Client: My target is the cytochrome c oxidase assembly factor 7 homolog from Psyllidae: MLATSPLIINLIVVKFSVTLKRQAVPNPEMNSGDEKETKEYIKNLGIEYRFGCYSEKNPEACHLLGDYLDAIQKDMEKAMKVYKANCDDAAYPRSCFQYGRLLMRDKNITEQEKLDVAPSYFEKGCEGNHPESCVMNGIGQLIKAAGNQDTTLYAKER

My starting design is a 63-residue minibinder: MKKKNLVKIYSFILLFVFDDDSDLEIIETIIEHAKKKGGSKKQVKKLMRYLDKEEEEEEEEEE

Structure prediction before any mutation:
Amino acid sequence: MLATSPLIINLIVVKFSVTLKRQAVPNPEMNSGDEKETKEYIKNLGIEYRFGCYSEKNPEACHLLGDYLDAIQKDMEKAMKVYKANCDDAAYPRSCFQYGRLLMRDKNITEQEKLDVAPSYFEKGCEGNHPESCVMNGIGQLIKAAGNQDTTLYAKER
Amino acid sequence: MKKKNLVKIYSFILLFVFDDDSDLEIIETIIEHAKKKGGSKKQVKKLMRYLDKEEEEEEEEEE
């Protein structure tokens, strides 16, 4: 059971700050011309990320392509594929983290697979010095231990 | 303890490590990349407003 902690309080404060920002004046200073320019800018970012990822084989571009697919295009399935490949092939730490995160959200992934696979991807992110990955890897090991699956007792249970 | 409950606990903790309800942390990486490529402050501010507008689209329709 997670107790109240400074990290949780910080996340709650950040979430409320984002909510307050989104409830700012509903008359944005964005007219139809500005909106069209912004949509073109967003489209060009997507083209650039795809080129950097697939043509230039740049791991940062692949990570940003995953971010684009997830947050902007709302295509979790494609984002997961891009993050996974970037983690597996380039060990890009933030891609490893994002794949583990999306695994935990995927309704088509079994509970066993979530508990087995997500921590391993967080571990890869942690090996690349991604702090959030290190936290989630550590917590994942504790949660697996709480499930009474202790590999040091292998002969006893398996 | 059931694996389903363990997954719920892990997912709950993950939400506090990474808040994905508003896509804020993901959008910040895109914005940081745009800044590094020499994107003007104006373009970055327009991007932020556009993404906020997309999240508040239903509220504007009620006015």

What does the site look like?

Consultant: It is mostly helical. The binder's first helix lies along a largely nonpolar stretch of the target that includes F97, M104, L115, M136 and I143. The second meets the target's L64, D67 and A71, and the third its D34, T38 and I42. All structures and outcomes here are computed predictions, plausible but not confirmed by measurement.

Client: How does S22Y change affinity for the target?

Consultant: It probably lowers it. The binder's S22, in the second helix, only grazes the target's R22, and with tyrosine there the complex has no reliable pose. The ring may be too bulky, though that faint contact explains little.

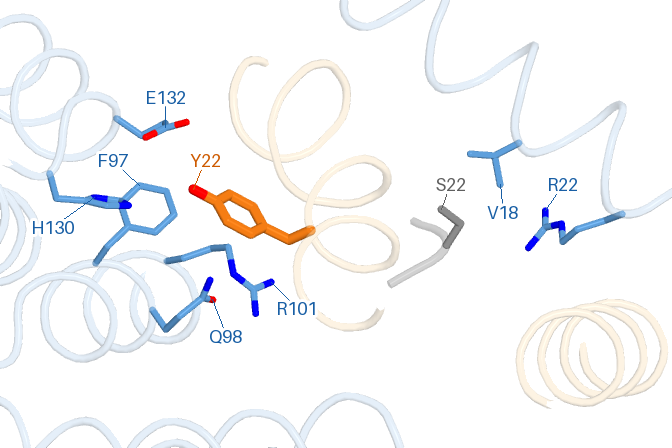
S22Y near the target's R22, F97 and R101, with the old side chain gray, the new one orange and target residues blue. Only one of the repeated predictions is pictured each time, with dashes for its possible hydrogen bonds; the text follows the consensus of the predictions, so the two can differ.

Client: So if I introduce L14Y together with S22Y, does binding go down?

Consultant: Yes, it is predicted to drop. L14, in the first helix, rests against the target's F97, R101, M104 and M136, and the variant finds no dependable placement. S22Y hurts on its own, so this says little about position 14.

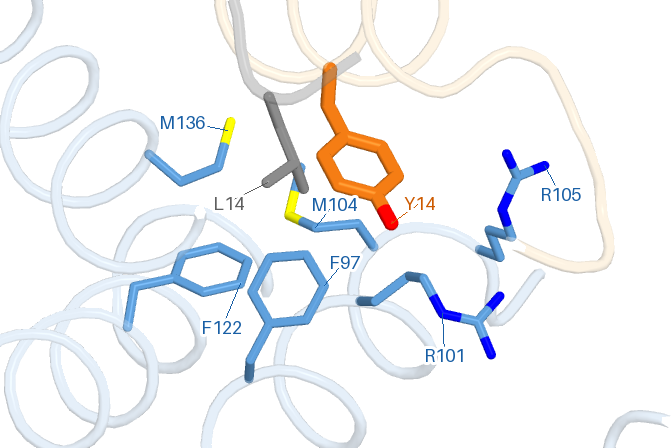
L14Y among the target's F97, R101, M104 and M136.

Client: Does pairing V7L with F16I compromise binding relative to the best design so far?

Consultant: Yes, in the model it does. In the first helix, V7 touches the target's E111, K114 and L115, and F16 touches its I12. Both replacements are hydrophobic but differently shaped, and the binder no longer docks convincingly. Either could be responsible.

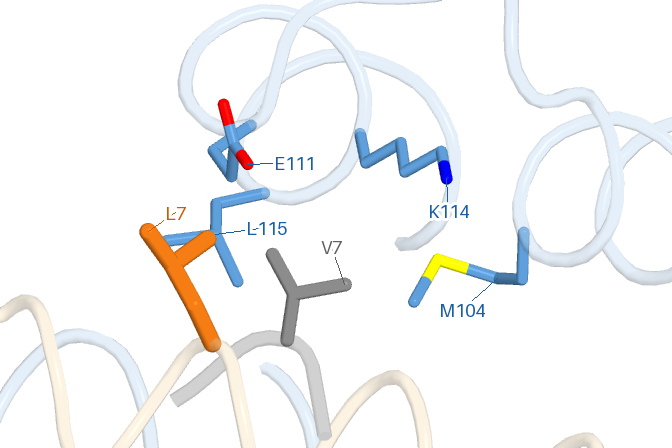
V7L beside the target's E111, K114 and L115.

Client: Is the variant with Y10M and I30H worth pursuing for binding?

Consultant: No, it is expected to bind worse, and its pose is uncertain. The binder's Y10 nestles among the target's M104, P119, F122, M136, I139, G140 and I143, hydrogen bonding to the M136 backbone. Methionine has neither the ring nor the hydroxyl. Histidine also adds polarity where I30, in the second helix, meets the target's D67 and I72, so the causes cannot be separated.

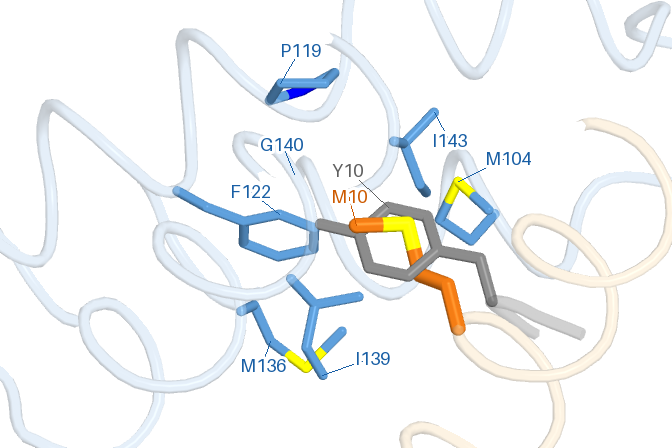
Y10M amid the target's M104, P119, F122, M136 and I143.

Client: Would swapping the best design so far for the L14Y variant improve our hit?

Consultant: No, it is a predicted setback. This substitution alone leaves the model unable to place the binder with confidence. Leucine presumably fits the space by the target's F97, M104 and M136 better than a larger ring with a polar tip.

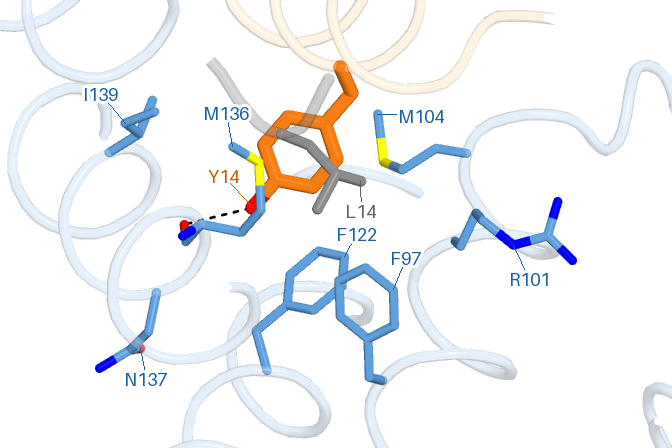
L14Y with the target's F97, R101, M104, F122 and M136.

Client: Say whether combining G39Y, K46L, E54K and E58L raises binding.

Consultant: It does, by a large predicted margin, and this becomes the best design so far. In the loop, G39 has no stable contact, whereas Y39 leans on the target's Y41 and hydrogen bonds to its E48. In the third helix, K46 gives up a salt bridge with the target's D34, and L46 packs against its E37, T38 and Y41. K54 just brushes the target's A71, and L58 makes no lasting contact.

The pose shifts, and the binder's K42 gains a salt bridge while its D20 and K37 each lose one. Covering the target's Y41 plausibly drives the gain, but no substitution is isolated.

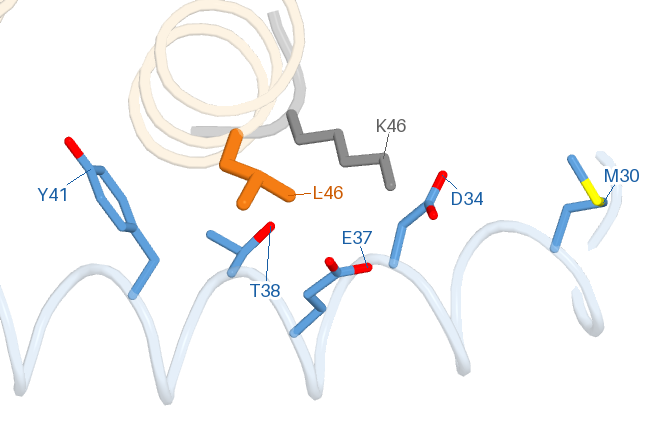
K46L beside the target's D34, E37, T38 and Y41.

Client: How does K3N change affinity?

Consultant: It probably leaves it about unchanged, so K3 stays. At the start of the first helix, both side chains hydrogen bond to the target's Q112 and touch its L115. Asparagine loses the packing against Q112, apparently at little cost.

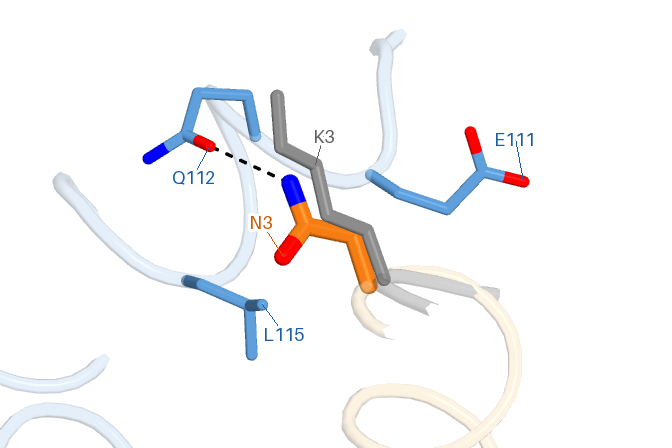
K3N next to the target's E111, Q112 and L115.

Client: So if I introduce S11R and Y50F, does binding go down?

Consultant: Yes, the prediction is a drop. S11, in the first helix, hardly reaches the target's M104, while R11 forms a salt bridge with its E111. In the third helix, F50 keeps tyrosine's contacts with the target's T38 and I42 but loses I72. The binder also shifts, its K3 leaving the target's Q112 and L115 for I143. The new charge pair seems not to repay these changes.

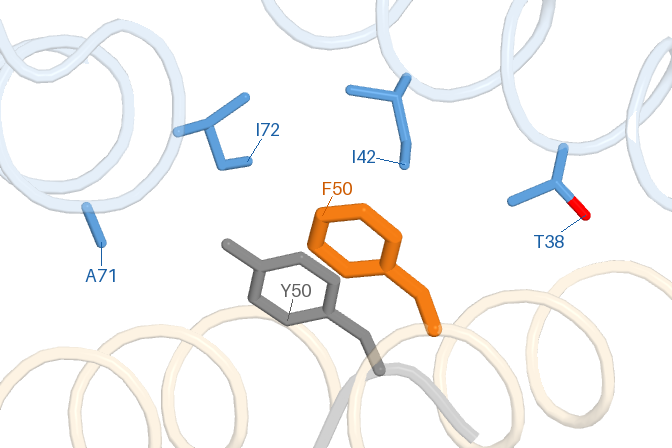
Y50F near the target's T38, I42 and I72.

Client: Do Y10A and D19A together compromise binding relative to the best design so far?

Consultant: No, they are a predicted improvement, and both carry forward. Of the tyrosine's many partners, A10 keeps only the target's I143. In the loop, D19 has no persistent contact, while the backbone of A19 hydrogen bonds to the target's R105. The pose shifts, giving the binder's S11, L14 and L15 new packing and taking its K3 off the target's Q112 and L115. Either the repacking or the loop change might offset the missing ring.

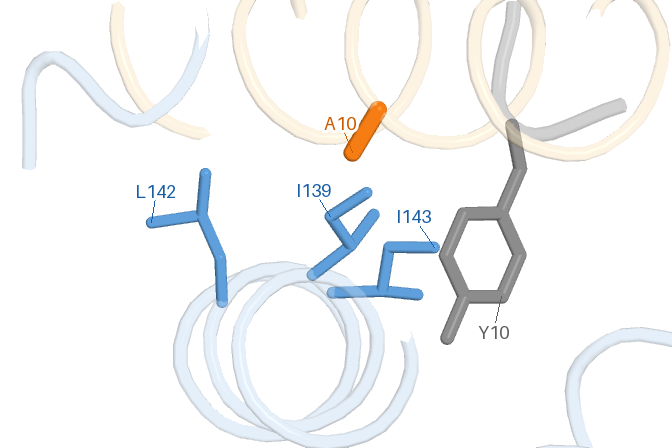
Y10A by the target's I139, L142 and I143.

Client: Is the variant with F18L and I30Y worth pursuing?

Consultant: No, modelled binding is far worse, with no trustworthy pose. F18, ending the first helix, lies against the target's F97, R101, M104, F122 and M136, and I30 against its D67. Leucine may underfill the first site, or tyrosine may crowd the second.

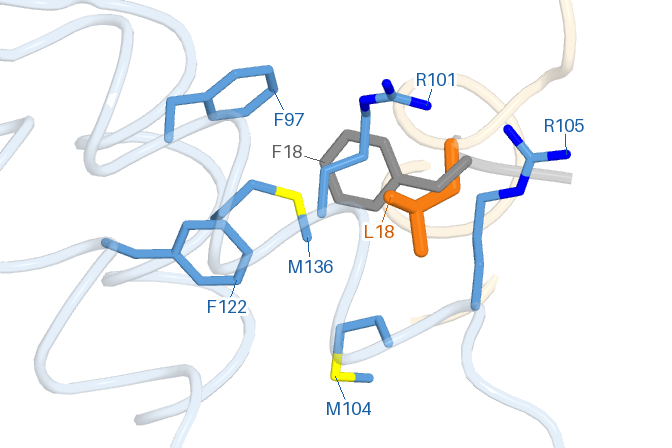
F18L among the target's F97, R101, M104 and F122.

Client: Would swapping the best design so far for one with L47S and E55D improve our hit?

Consultant: No, that is a large computed setback, and the docking becomes unreliable. In the third helix, L47 packs against the target's Y41, and E55 forms a salt bridge with its R22. Serine offers little nonpolar surface, and aspartate keeps the charge with less reach, so both could contribute.

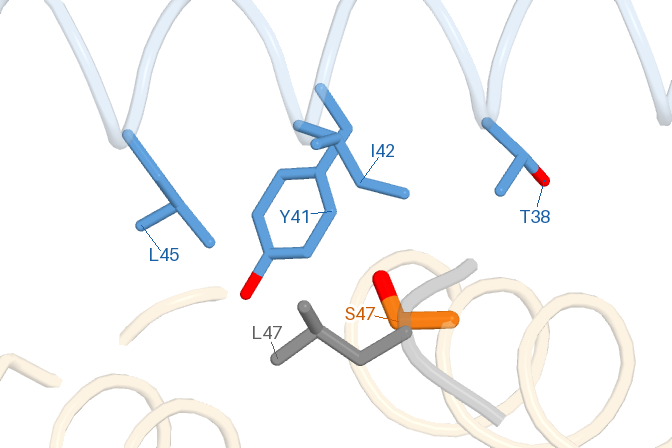
L47S near the target's Y41, I42 and L45.

Client: Say whether I30V with K54L raises binding.

Consultant: It doesn't; predicted binding falls sharply and no clear pose emerges. Valine trims a carbon from I30, which touches the target's D67, and leucine removes the charge of K54, which only skims its A71 and K74. These modest contacts don't account for so large a loss.

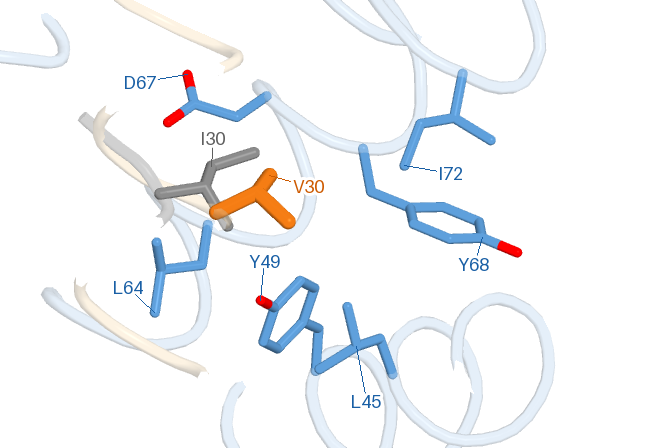
I30V beside the target's L64, D67 and Y68.

Client: How does the combination of L6F, E25F, I30N and Y39F change affinity?

Consultant: It probably lowers it greatly, and the model cannot settle on a placement. The binder's L6 lightly touches the target's L142, and its E25 the target's K15 and V18; both become bulky rings. Asparagine makes position 30 polar, and F39 lacks the hydroxyl for bonding to the target's E48. No single cause can be singled out.

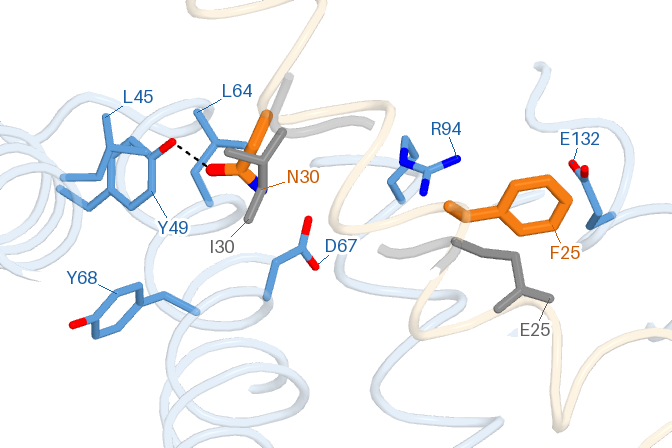
I30N and E25F, with the target's Y49, L64, D67, R94 and E132.

Client: So if I introduce Y39K, Q43V, L47V and E55L, does binding go down?

Consultant: Yes, it is expected to drop steeply, with no credible pose. The binder's Y39 hydrogen bonds to the target's E48, Q43 and L47 flank the target's Y41, and E55 pairs with its R22. Lysine could in principle pair with E48, but the shorter valines may uncover Y41, and leucine cannot form the salt bridge.

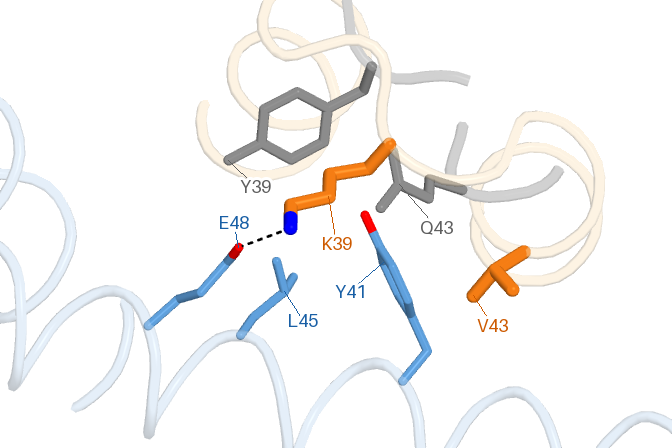
Y39K and Q43V near the target's Y41, L45 and E48.

Client: Does A10Y compromise binding relative to the best design so far?

Consultant: No, it is a predicted improvement, and it is kept. Where alanine reaches only the target's I143, tyrosine refills the pocket around M104, P119, F122 and I139 and restores the hydrogen bond to the M136 backbone. The binder's K3 returns to the target's Q112 and L115, while the extra packing by S11, L14 and L15 goes. This suggests the earlier paired gain comes from D19A, despite the loss of the ring.

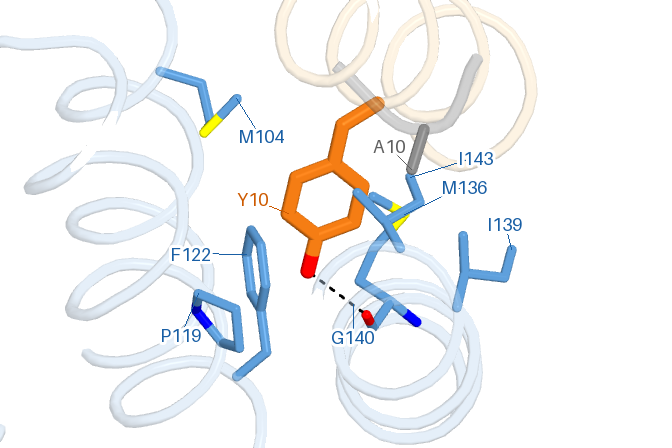
A10Y amid the target's M104, P119, F122, M136 and I139.

Client: Is K3N worth pursuing on this background?

Consultant: Not for binding, which is predicted to stay about level, so K3 remains. Asparagine again keeps the hydrogen bond to the target's Q112 and the contact with L115. The binder's E25 gains a salt bridge with the target's K15, to no evident benefit.

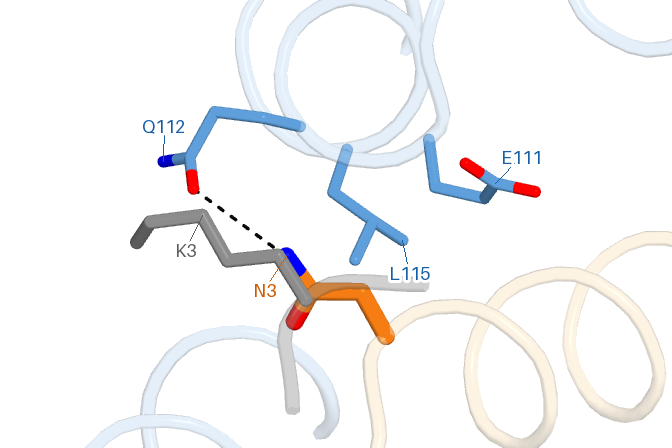
K3N alongside the target's E111, Q112 and L115.

Client: Would swapping the best design so far for one with H33D and K41E improve our hit?

Consultant: No, it is a major predicted setback, leaving the pose in doubt. H33, in the second helix, hydrogen bonds to the target's E60 and packs against E60 and L64. Aspartate would likely repel that glutamate. The binder's K41 has no steady partner, but reversing its charge may also matter near this acidic surface.

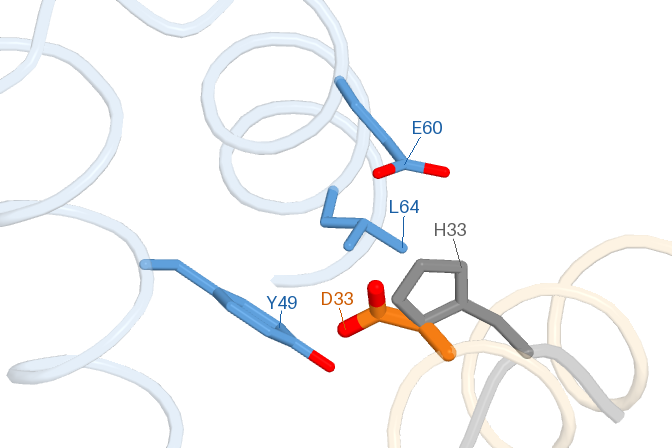
H33D facing the target's Y49, E60 and L64.

Client: Which design is best overall?

Consultant: The one carrying D19A, G39Y, K46L, E54K and E58L, which has a confidently modelled interface and is predicted to bind far better than the start: MKKKNLVKIYSFILLFVFADDSDLEIIETIIEHAKKKGYSKKQVKLLMRYLDKKEEELEEEEE

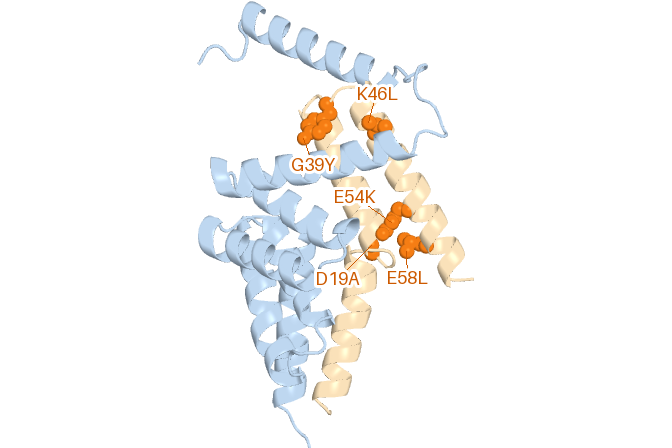
The final complex, with the target pale blue, the binder pale orange and side chains that differ from the start as orange spheres.

Client: What does this target want from a binder?

Consultant: On the binder's first helix, the predictions favor tyrosine at 10, filling the nonpolar pocket and bonding to the target's M136 backbone, and leucine rather than tyrosine at 14. V7 and F18 extend that face, while position 3 accepts lysine or asparagine. Alanine seems preferable to aspartate at 19, though the final contacts don't show why.

Further along the binder, they favor I30 against the target's D67, with H33 and K37 facing its E60. The binder's Y39 supplies a hydroxyl to the target's E48, its Q43, L46 and L47 cover the target's Y41, and its Y50 reaches the target's I42 and I72. This evidence is less direct, because it comes from grouped substitutions.

The predictions argue against tyrosine at binder position 22 and, more tentatively, against replacing I30, shrinking L47 or putting an acid opposite the target's E60.